The target is a response regulator from Rhodobacterales.

Target sequence: MKDRAVLCLDDEVLVAIDMADMLSENGFSDVSTAFTLRSAAELLERKEIGLAILDVNLGHGETSFEIARRVEEAGGTVVFASGYGAAQLPEEFRGNTILSKPIHERALTAALDRLE

Starting antibody Fv, numbered sequentially along each chain: VH: QVQLLESGGKLVKPGGSLRLSCAASGFTFSIYEDIWIRQAPGKGLEWISYISRKGTTIIYADSLMGRFTISRDNAKNSLYLQMNSLRTEDTAVYYCARRPFNPSEESNDFEIFRHWGQGTLVTVSS VL: DIVMTQSPLSLPVTPGEPASISCRSSQSLLSSVGIELLEWYLQKPGQSPQLLIYLVSNRASGVPDRFSGSGSGTDFTLKISRVEAEDAGVYYCMQIKRLRHTFGGGTKVEIK

Folding the sequences together gives this model.
Amino acid sequence: MKDRAVLCLDDEVLVAIDMADMLSENGFSDVSTAFTLRSAAELLERKEIGLAILDVNLGHGETSFEIARRVEEAGGTVVFASGYGAAQLPEEFRGNTILSKPIHERALTAALDRLE
Amino acid sequence: QVQLLESGGKLVKPGGSLRLSCAASGFTFSIYEDIWIRQAPGKGLEWISYISRKGTTIIYADSLMGRFTISRDNAKNSLYLQMNSLRTEDTAVYYCARRPFNPSEESNDFEIFRHWGQGTLVTVSS
Amino acid sequence: DIVMTQSPLSLPVTPGEPASISCRSSQSLLSSVGIELLEWYLQKPGQSPQLLIYLVSNRASGVPDRFSGSGSGTDFTLKISRVEAEDAGVYYCMQIKRLRHTFGGGTKVEIK
């Protein structure tokens, strides 16, 4: 798990950096951030992502669902971050793990341990 | 261009409640990442709360002991601080500080630039 | 929480002389994106705080080049190469690496 490449996607820059720092401090060695749908998509062209922590709402009517689909189709695991819970997810993602914002270290590590 | 005006500060008795507002004006910015900061008389600056621009990430200083609630109304371009169970230690000038974020799509570069209001005085005294 | 410690607490300075203010953090401010998330503010008497320096060393718009910031990890410095009367006030560092931002205790610069 912790040697897998990780993507943290959130259009709120300090939130994305906070998540990435938390993961790095907990032993994840390859953590990338993206702040836009386009930059996340470009990262997926260059790197195979094994774990993605994705904010659901990226602003301007955009969601992270296309990125989620691409990560899962490539064999990666997707965790959503949301202030609103699972009711906002399409049916195809309603089984995915959701973490409530703000995400605390204990909640993150507990969720990741369950996914192993 | 962007101007921030805090309002609502006044004298209240211990145990009382008060709601502060921070209004932004300007045509360039519609969404802000925000903090509230306070400064007790003769003391340093204390950060007290953070709210993300979508309002989905909210953090408070532990010193507030759950008595304050930050919120925002993006349609009105306004930030709020609801203060309950006020204590004399809450006497301070309260500042809002708001930052528009427009991250670059070509890179992860960004400018961290926060606008500050002029402050509004809250006095808690019997 | 990341504790920010400033020194000195009070700094009397003769006009035209340099001033140096230290800020130490209890944890590294280096983010996973390779930048240190530290800001410097000046609060002049009777005014709201104003941003001087962002990301350790970048001067905010309109800040004179006599102000400079440096440092890395846990140790950061604000320098004023030639103090002017208008530089009097309280200087604060603040970390934004955590969403729970924290300020240093402040350094009061006084003109002798």

All structures and effects described here are computed by a structure prediction model, not measured, and real binding may differ.

The first variant, VH Gly55→Glu / VL Lys97→Val, is predicted to weaken binding. In CDR-L3, lysine lies against target Asp21 and forms a salt bridge with Glu25, whereas the short, uncharged valine only grazes the target. VH position 55 makes no lasting contact either way, so the lost charge pair is the likelier cause.

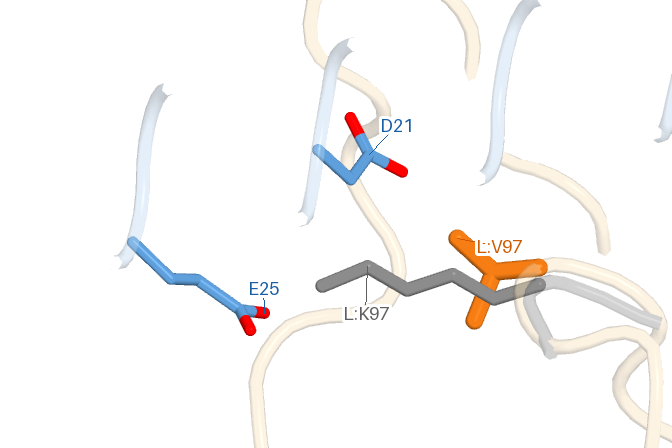
VL Lys97→Val beside target Asp21 and Glu25, with the old side chain gray, the new one orange and target residues blue. Only one of the repeated predictions is pictured each time, with dashes for its possible hydrogen bonds; the discussion ignores those that don't recur across predictions.

VH Arg53→Gln / VL Ser32→Val is favored by the calculation and becomes the running best. In CDR-H2, glutamine replaces a salt bridge to target Asp11 with a hydrogen bond. In CDR-L1, valine gives up serine's side-chain hydrogen bond to target Asp21, keeps the backbone one, and rests against both Ala20 and Asp21. Nonpolar contact may suit this helix surface, though either edit could be responsible.

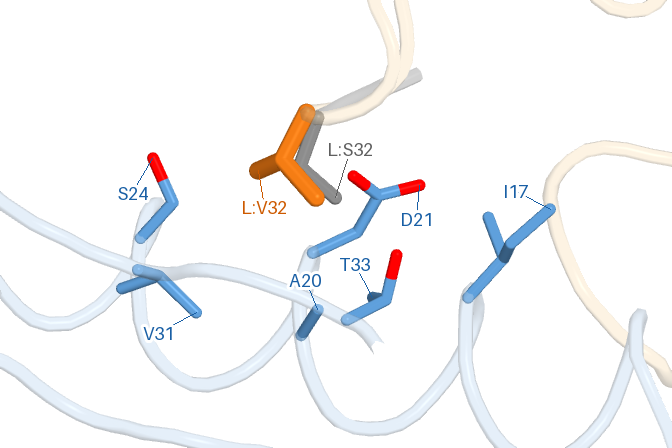
VL Ser32→Val with target Ile17, Ala20, Asp21, Ser24, Val31 and Thr33.

For VL Arg98→Tyr / Leu99→Asn, the predicted effect is negative. Tyrosine hydrogen-bonds to target Glu25 in place of arginine's salt bridge, and neighboring VL Lys97 loses its own bridge to that residue. Polar asparagine also abandons most of leucine's contact with target Leu14, Val15 and Asp18. Both charge pairing and hydrophobic cover probably suffer.

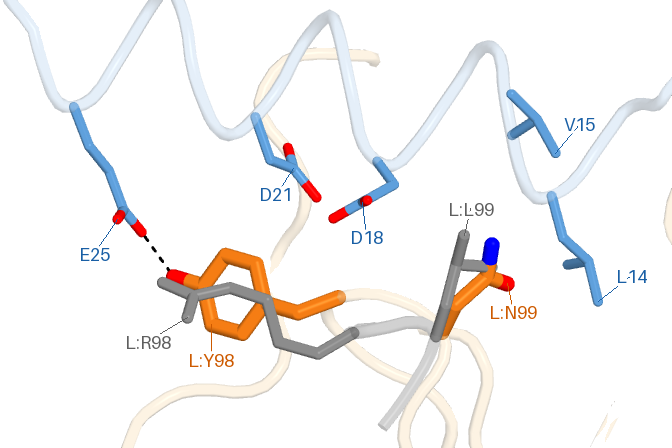
VL Arg98→Tyr / Leu99→Asn with target Leu14, Val15, Asp18, Asp21 and Glu25.

VH Lys54→Tyr / Thr56→Val is predicted to be deleterious. The CDR-H2 lysine reaches into an acidic cluster, pairing with target Asp10, Asp11 and Asp55. Tyrosine cannot offset those charges and settles against target Gly59. Valine shifts the contact at VH position 56 from target Gly83 to Tyr84 and Lys101, apparently without making up the loss.

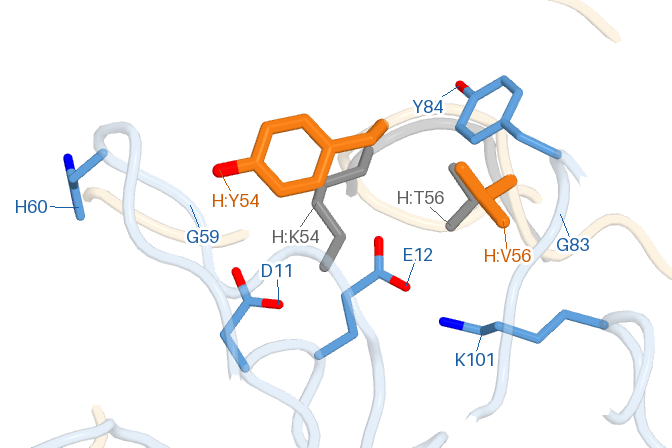
VH Lys54→Tyr / Thr56→Val with target residues including Asp11, Glu12, Gly59, Gly83, Tyr84 and Lys101.

The calculation disfavors VH Ser52→Asp / VL Ser31→Ala. The VH serine hydrogen-bonds to target Glu12, and aspartate replaces that bond with a probably repulsive meeting of negative charges. VL position 31 only brushes target Ile17 and Asp21 with either side chain.

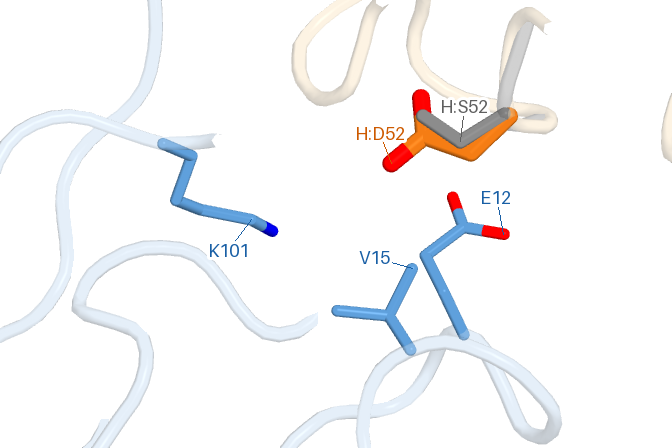
VH Ser52→Asp with target Glu12, Val15 and Lys101.

VH Pro100→Leu / Glu105→Pro is predicted to strengthen binding, and both CDR-H3 edits join the running best. Position 105 gives up a salt bridge to target Arg38 but now hydrogen-bonds through its backbone to target Thr36 and Ser39. Position 100 has no stable contact before or after. Because proline restricts the backbone, relocating one may reshape the loop. Elsewhere, VH Pro103 regains contact with target Phe35, and VH Lys54 adds a bridge to target Glu12.

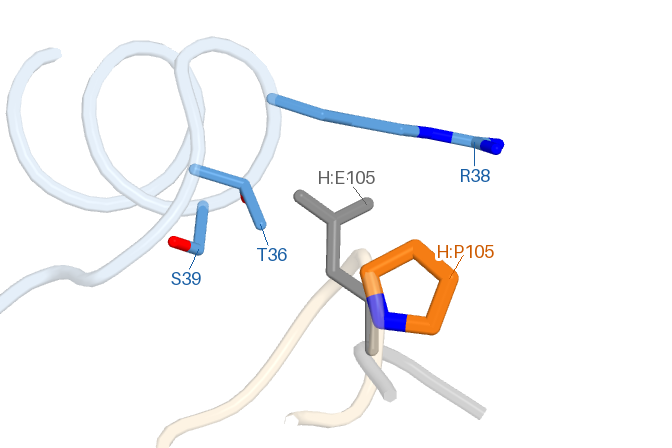
VH Glu105→Pro with target Thr36, Arg38 and Ser39.

With VH Ser52→Lys / Glu106→Asp, binding is predicted to weaken. Lysine might seem a natural partner for target Glu12, yet it forms no salt bridge and loses serine's hydrogen bond. Adjacent VH Gln53 lets go of target Asp11 and Glu12, suggesting that the longer side chain disturbs the loop. In CDR-H3, aspartate keeps the bridge to target Arg38 but sits near the like-charged Glu42.

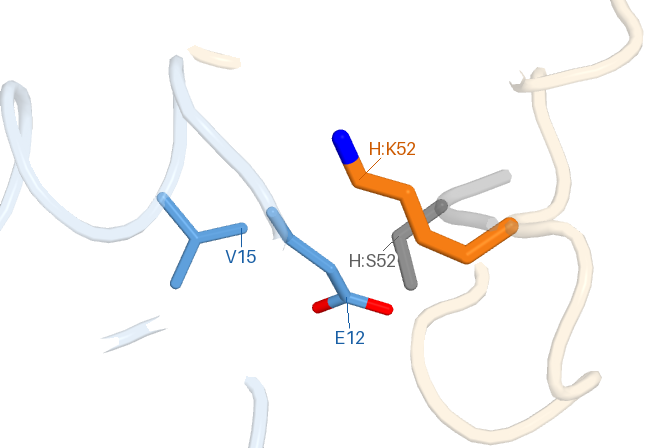
VH Ser52→Lys with target Glu12 and Val15.

VH Gln53→Arg / VL Val32→Ala is disfavored by the calculation. Arginine restores the original salt bridge to target Asp11, but VH Lys54 loses its bridge to target Glu12. The smaller alanine no longer reaches target Ser24. An added charge pair thus need not help overall, although the two edits cannot be judged separately.

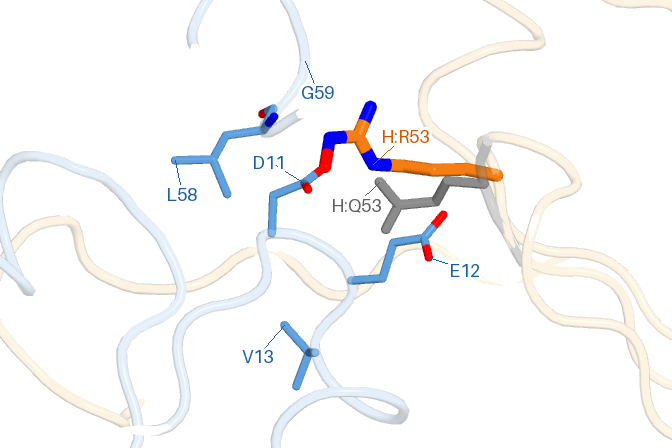
VH Gln53→Arg with target Asp11, Glu12, Val13, Leu58 and Gly59.

VH Tyr50→Phe / Glu106→Ser is predicted to be neutral, so the running best stands. Either aromatic ring only skims target Leu14. Serine stays against target Arg38 without glutamate's salt bridge, which suggests that this pairing contributes little.

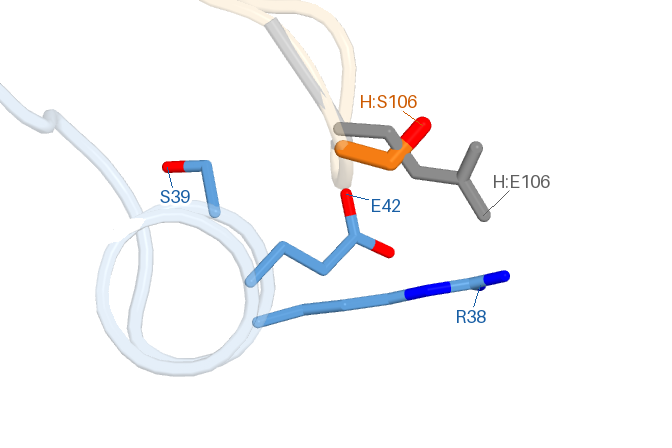
VH Glu106→Ser with target Arg38, Ser39 and Glu42.

The predicted effect of VH Glu33→Val / VL Val32→Tyr is strongly negative. Tyrosine reaches target Val31, Ser32 and Thr33, hydrogen-bonding to the last, but leaves Ser24. In CDR-H1, position 33 loses its faint contact with target Leu14, while VH Lys54 loses its bridges to target Asp10 and Glu12. The bulky ring may displace the binder, or the glutamate may have supported the surrounding loops.

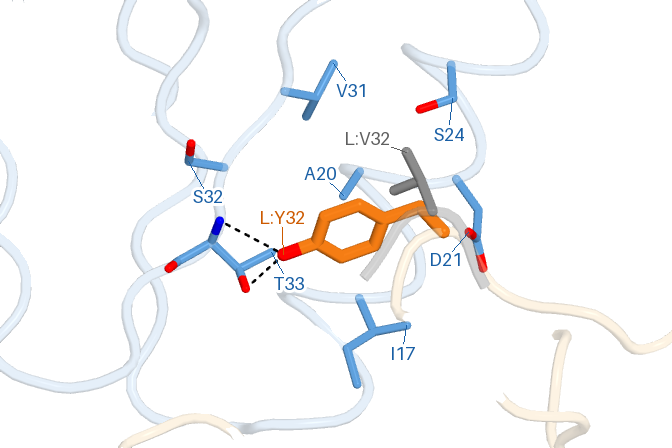
VL Val32→Tyr with target residues including Ala20, Asp21, Ser24, Val31, Ser32 and Thr33.

VH Ser104→Gly / VL Glu36→Asn is predicted to be beneficial and is carried forward as the running best. The CDR-H3 serine only grazed target Thr36, the CDR-L1 glutamate had no lasting contact, and neither replacement engages the target. VH Phe101 gains contact with target Ile17, but the contacts do not clearly explain the result. Added loop flexibility, or less negative charge facing an acidic target, could contribute.

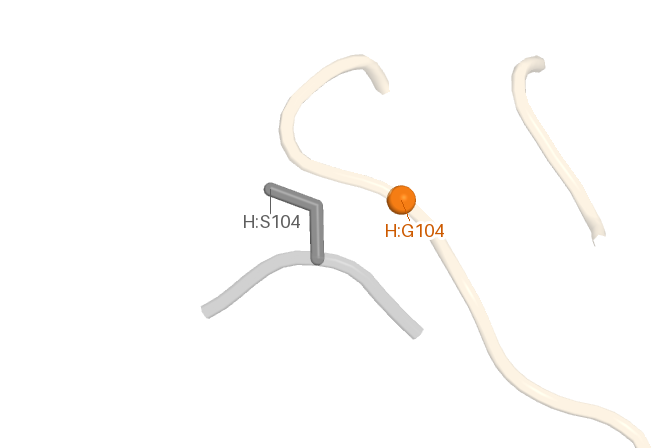
VH Ser104→Gly, with the earlier binder superimposed on the variant's pose and no target residue near enough to draw.

VH Tyr50→Lys / Pro103→Leu leaves predicted binding about the same and is not kept. Lysine remains at the margin of target Leu14, while leucine retains proline's contact with target Phe35 but not Val13. VH Gln53 releases target Glu12 as VH Thr56 and Thr57 form hydrogen bonds to it, so losses and gains may balance.

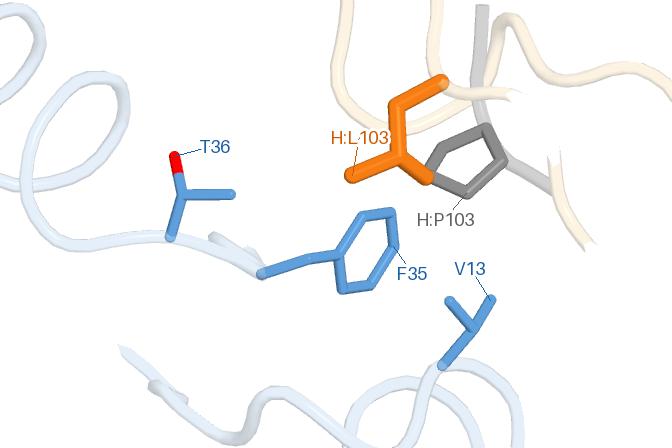
VH Pro103→Leu with target Val13, Phe35 and Thr36.

VH Lys54→Met / Pro103→Arg is predicted to weaken binding. Methionine has roughly lysine's length without its charge, and the bridges to target Asp10, Asp11, Glu12 and Asp55 all disappear. Arginine holds target Phe35 and loses Val13, as leucine did in the neutral variant, which points to position 54 as the likelier source of the loss.

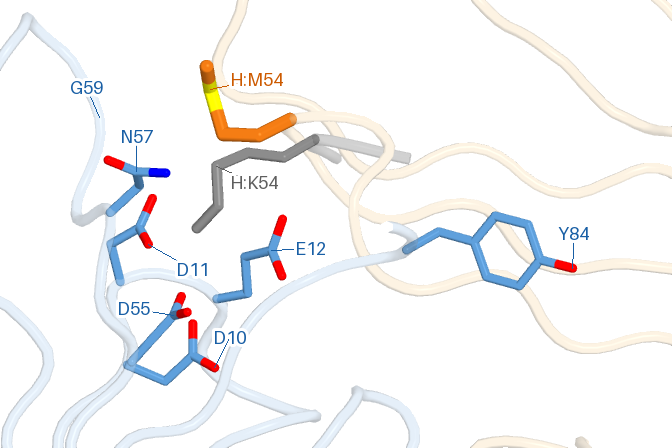
VH Lys54→Met with target Asp10, Asp11, Glu12, Asp55, Asn57, Gly59 and Tyr84.

The calculation strongly disfavors VL Leu37→Tyr / Lys97→Met. Methionine still lies against target Asp21 but cannot form the salt bridge to Glu25. In CDR-L1, tyrosine presses on target Ile17, which leucine only brushed, and VH Thr57 and Ile59 lose hold of target Pro102. The larger ring may shift the pose, compounding the missing charge.

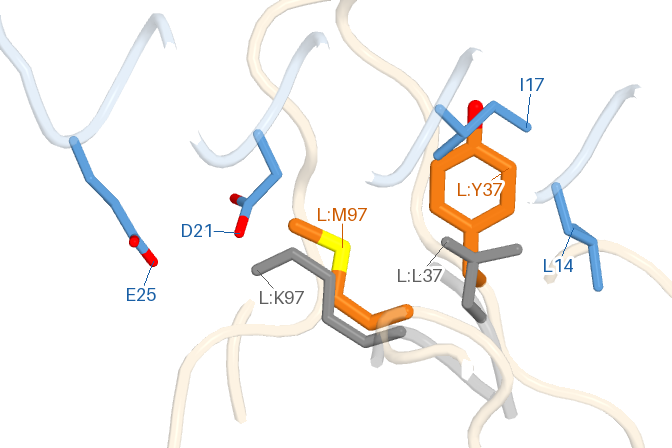
VL Leu37→Tyr / Lys97→Met with target Leu14, Ile17, Asp21 and Glu25.

VH Lys54→Gly / Thr56→Asn has a negative predicted effect. Glycine keeps only the backbone hydrogen bond to target Glu12, and asparagine touches target Gly83 but loses Tyr84. That backbone bond survives with tyrosine, methionine and glycine alike, so what these variants lack is probably lysine's positive charge.

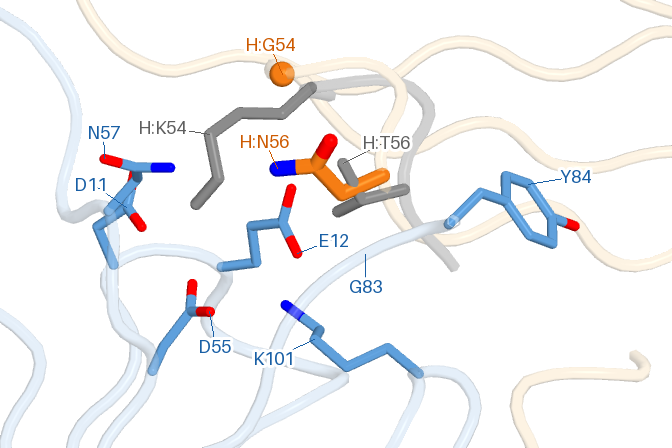
VH Lys54→Gly / Thr56→Asn with target Asp11, Glu12, Asp55, Asn57, Gly83, Tyr84 and Lys101.

VH Tyr50→Arg / VL Arg98→Lys is predicted to be neutral and is not adopted. The VH arginine only skirts target Glu12 and Val15. The VL lysine loses the salt bridge to target Glu25, but VL Lys97 keeps its own, suggesting that the bridge from position 98 is the more dispensable.

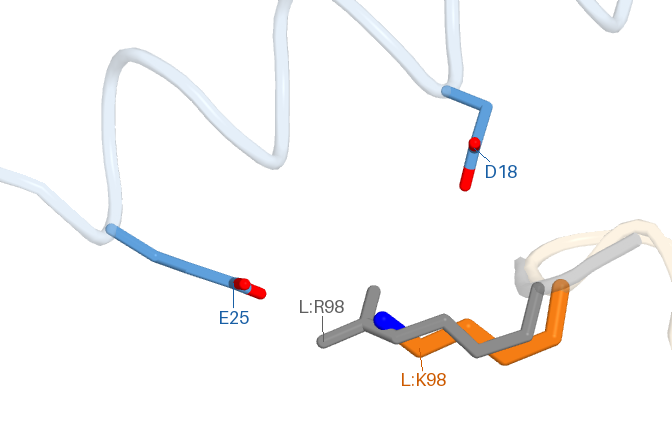
VL Arg98→Lys with target Asp18 and Glu25.

The best design overall carries VH Arg53→Gln / Pro100→Leu / Ser104→Gly / Glu105→Pro and VL Ser32→Val / Glu36→Asn. It is predicted to bind far better than the starting antibody, and its interface is modelled with confidence.

Final sequence: VH: QVQLLESGGKLVKPGGSLRLSCAASGFTFSIYEDIWIRQAPGKGLEWISYISQKGTTIIYADSLMGRFTISRDNAKNSLYLQMNSLRTEDTAVYYCARRLFNPGPESNDFEIFRHWGQGTLVTVSS VL: DIVMTQSPLSLPVTPGEPASISCRSSQSLLSVVGINLLEWYLQKPGQSPQLLIYLVSNRASGVPDRFSGSGSGTDFTLKISRVEAEDAGVYYCMQIKRLRHTFGGGTKVEIK

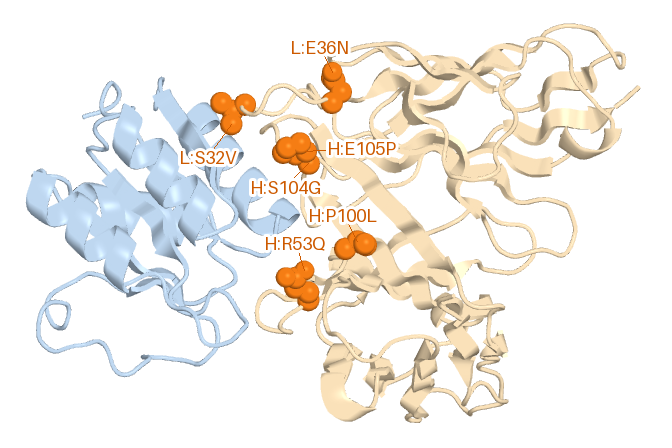
The final complex, with the target pale blue, the binder pale orange and side chains that differ from the start shown as orange spheres.

Against this target, the predictions favor positive charge at two acidic sites. VH Lys54 serves target Asp10, Asp11, Glu12 and Asp55, despite the nearby Lys101, while VL Lys97, backed by Arg98, pairs with target Glu25. Around them, the favored design uses polar side chains, with a small VH Ser52 bonding to target Glu12, a neutral VH Gln53 beside it, and VL Ser31 bonding to target Asp21.

The nonpolar surfaces are best matched by hydrophobic side chains. VH Phe101, Pro103 and Phe110 cover target Val13, Leu14, Ile17 and Phe35, with VL Leu99 and Val33 adding to that cover. VH Thr57 and Ile59 meet target Pro102, and a compact VL Val32 fits against target Ala20, Asp21 and Ser24. VH position 50 appears tolerant, and salt bridges to target Arg38 seem optional.

Since every edit came in a pair, these assignments remain inferences. With that caveat, the predictions argue against removing the charge at VH 54 or VL 97, placing a charged residue at VH 52, making VL 99 polar, or introducing a bulky aromatic ring at VL 32 or 37.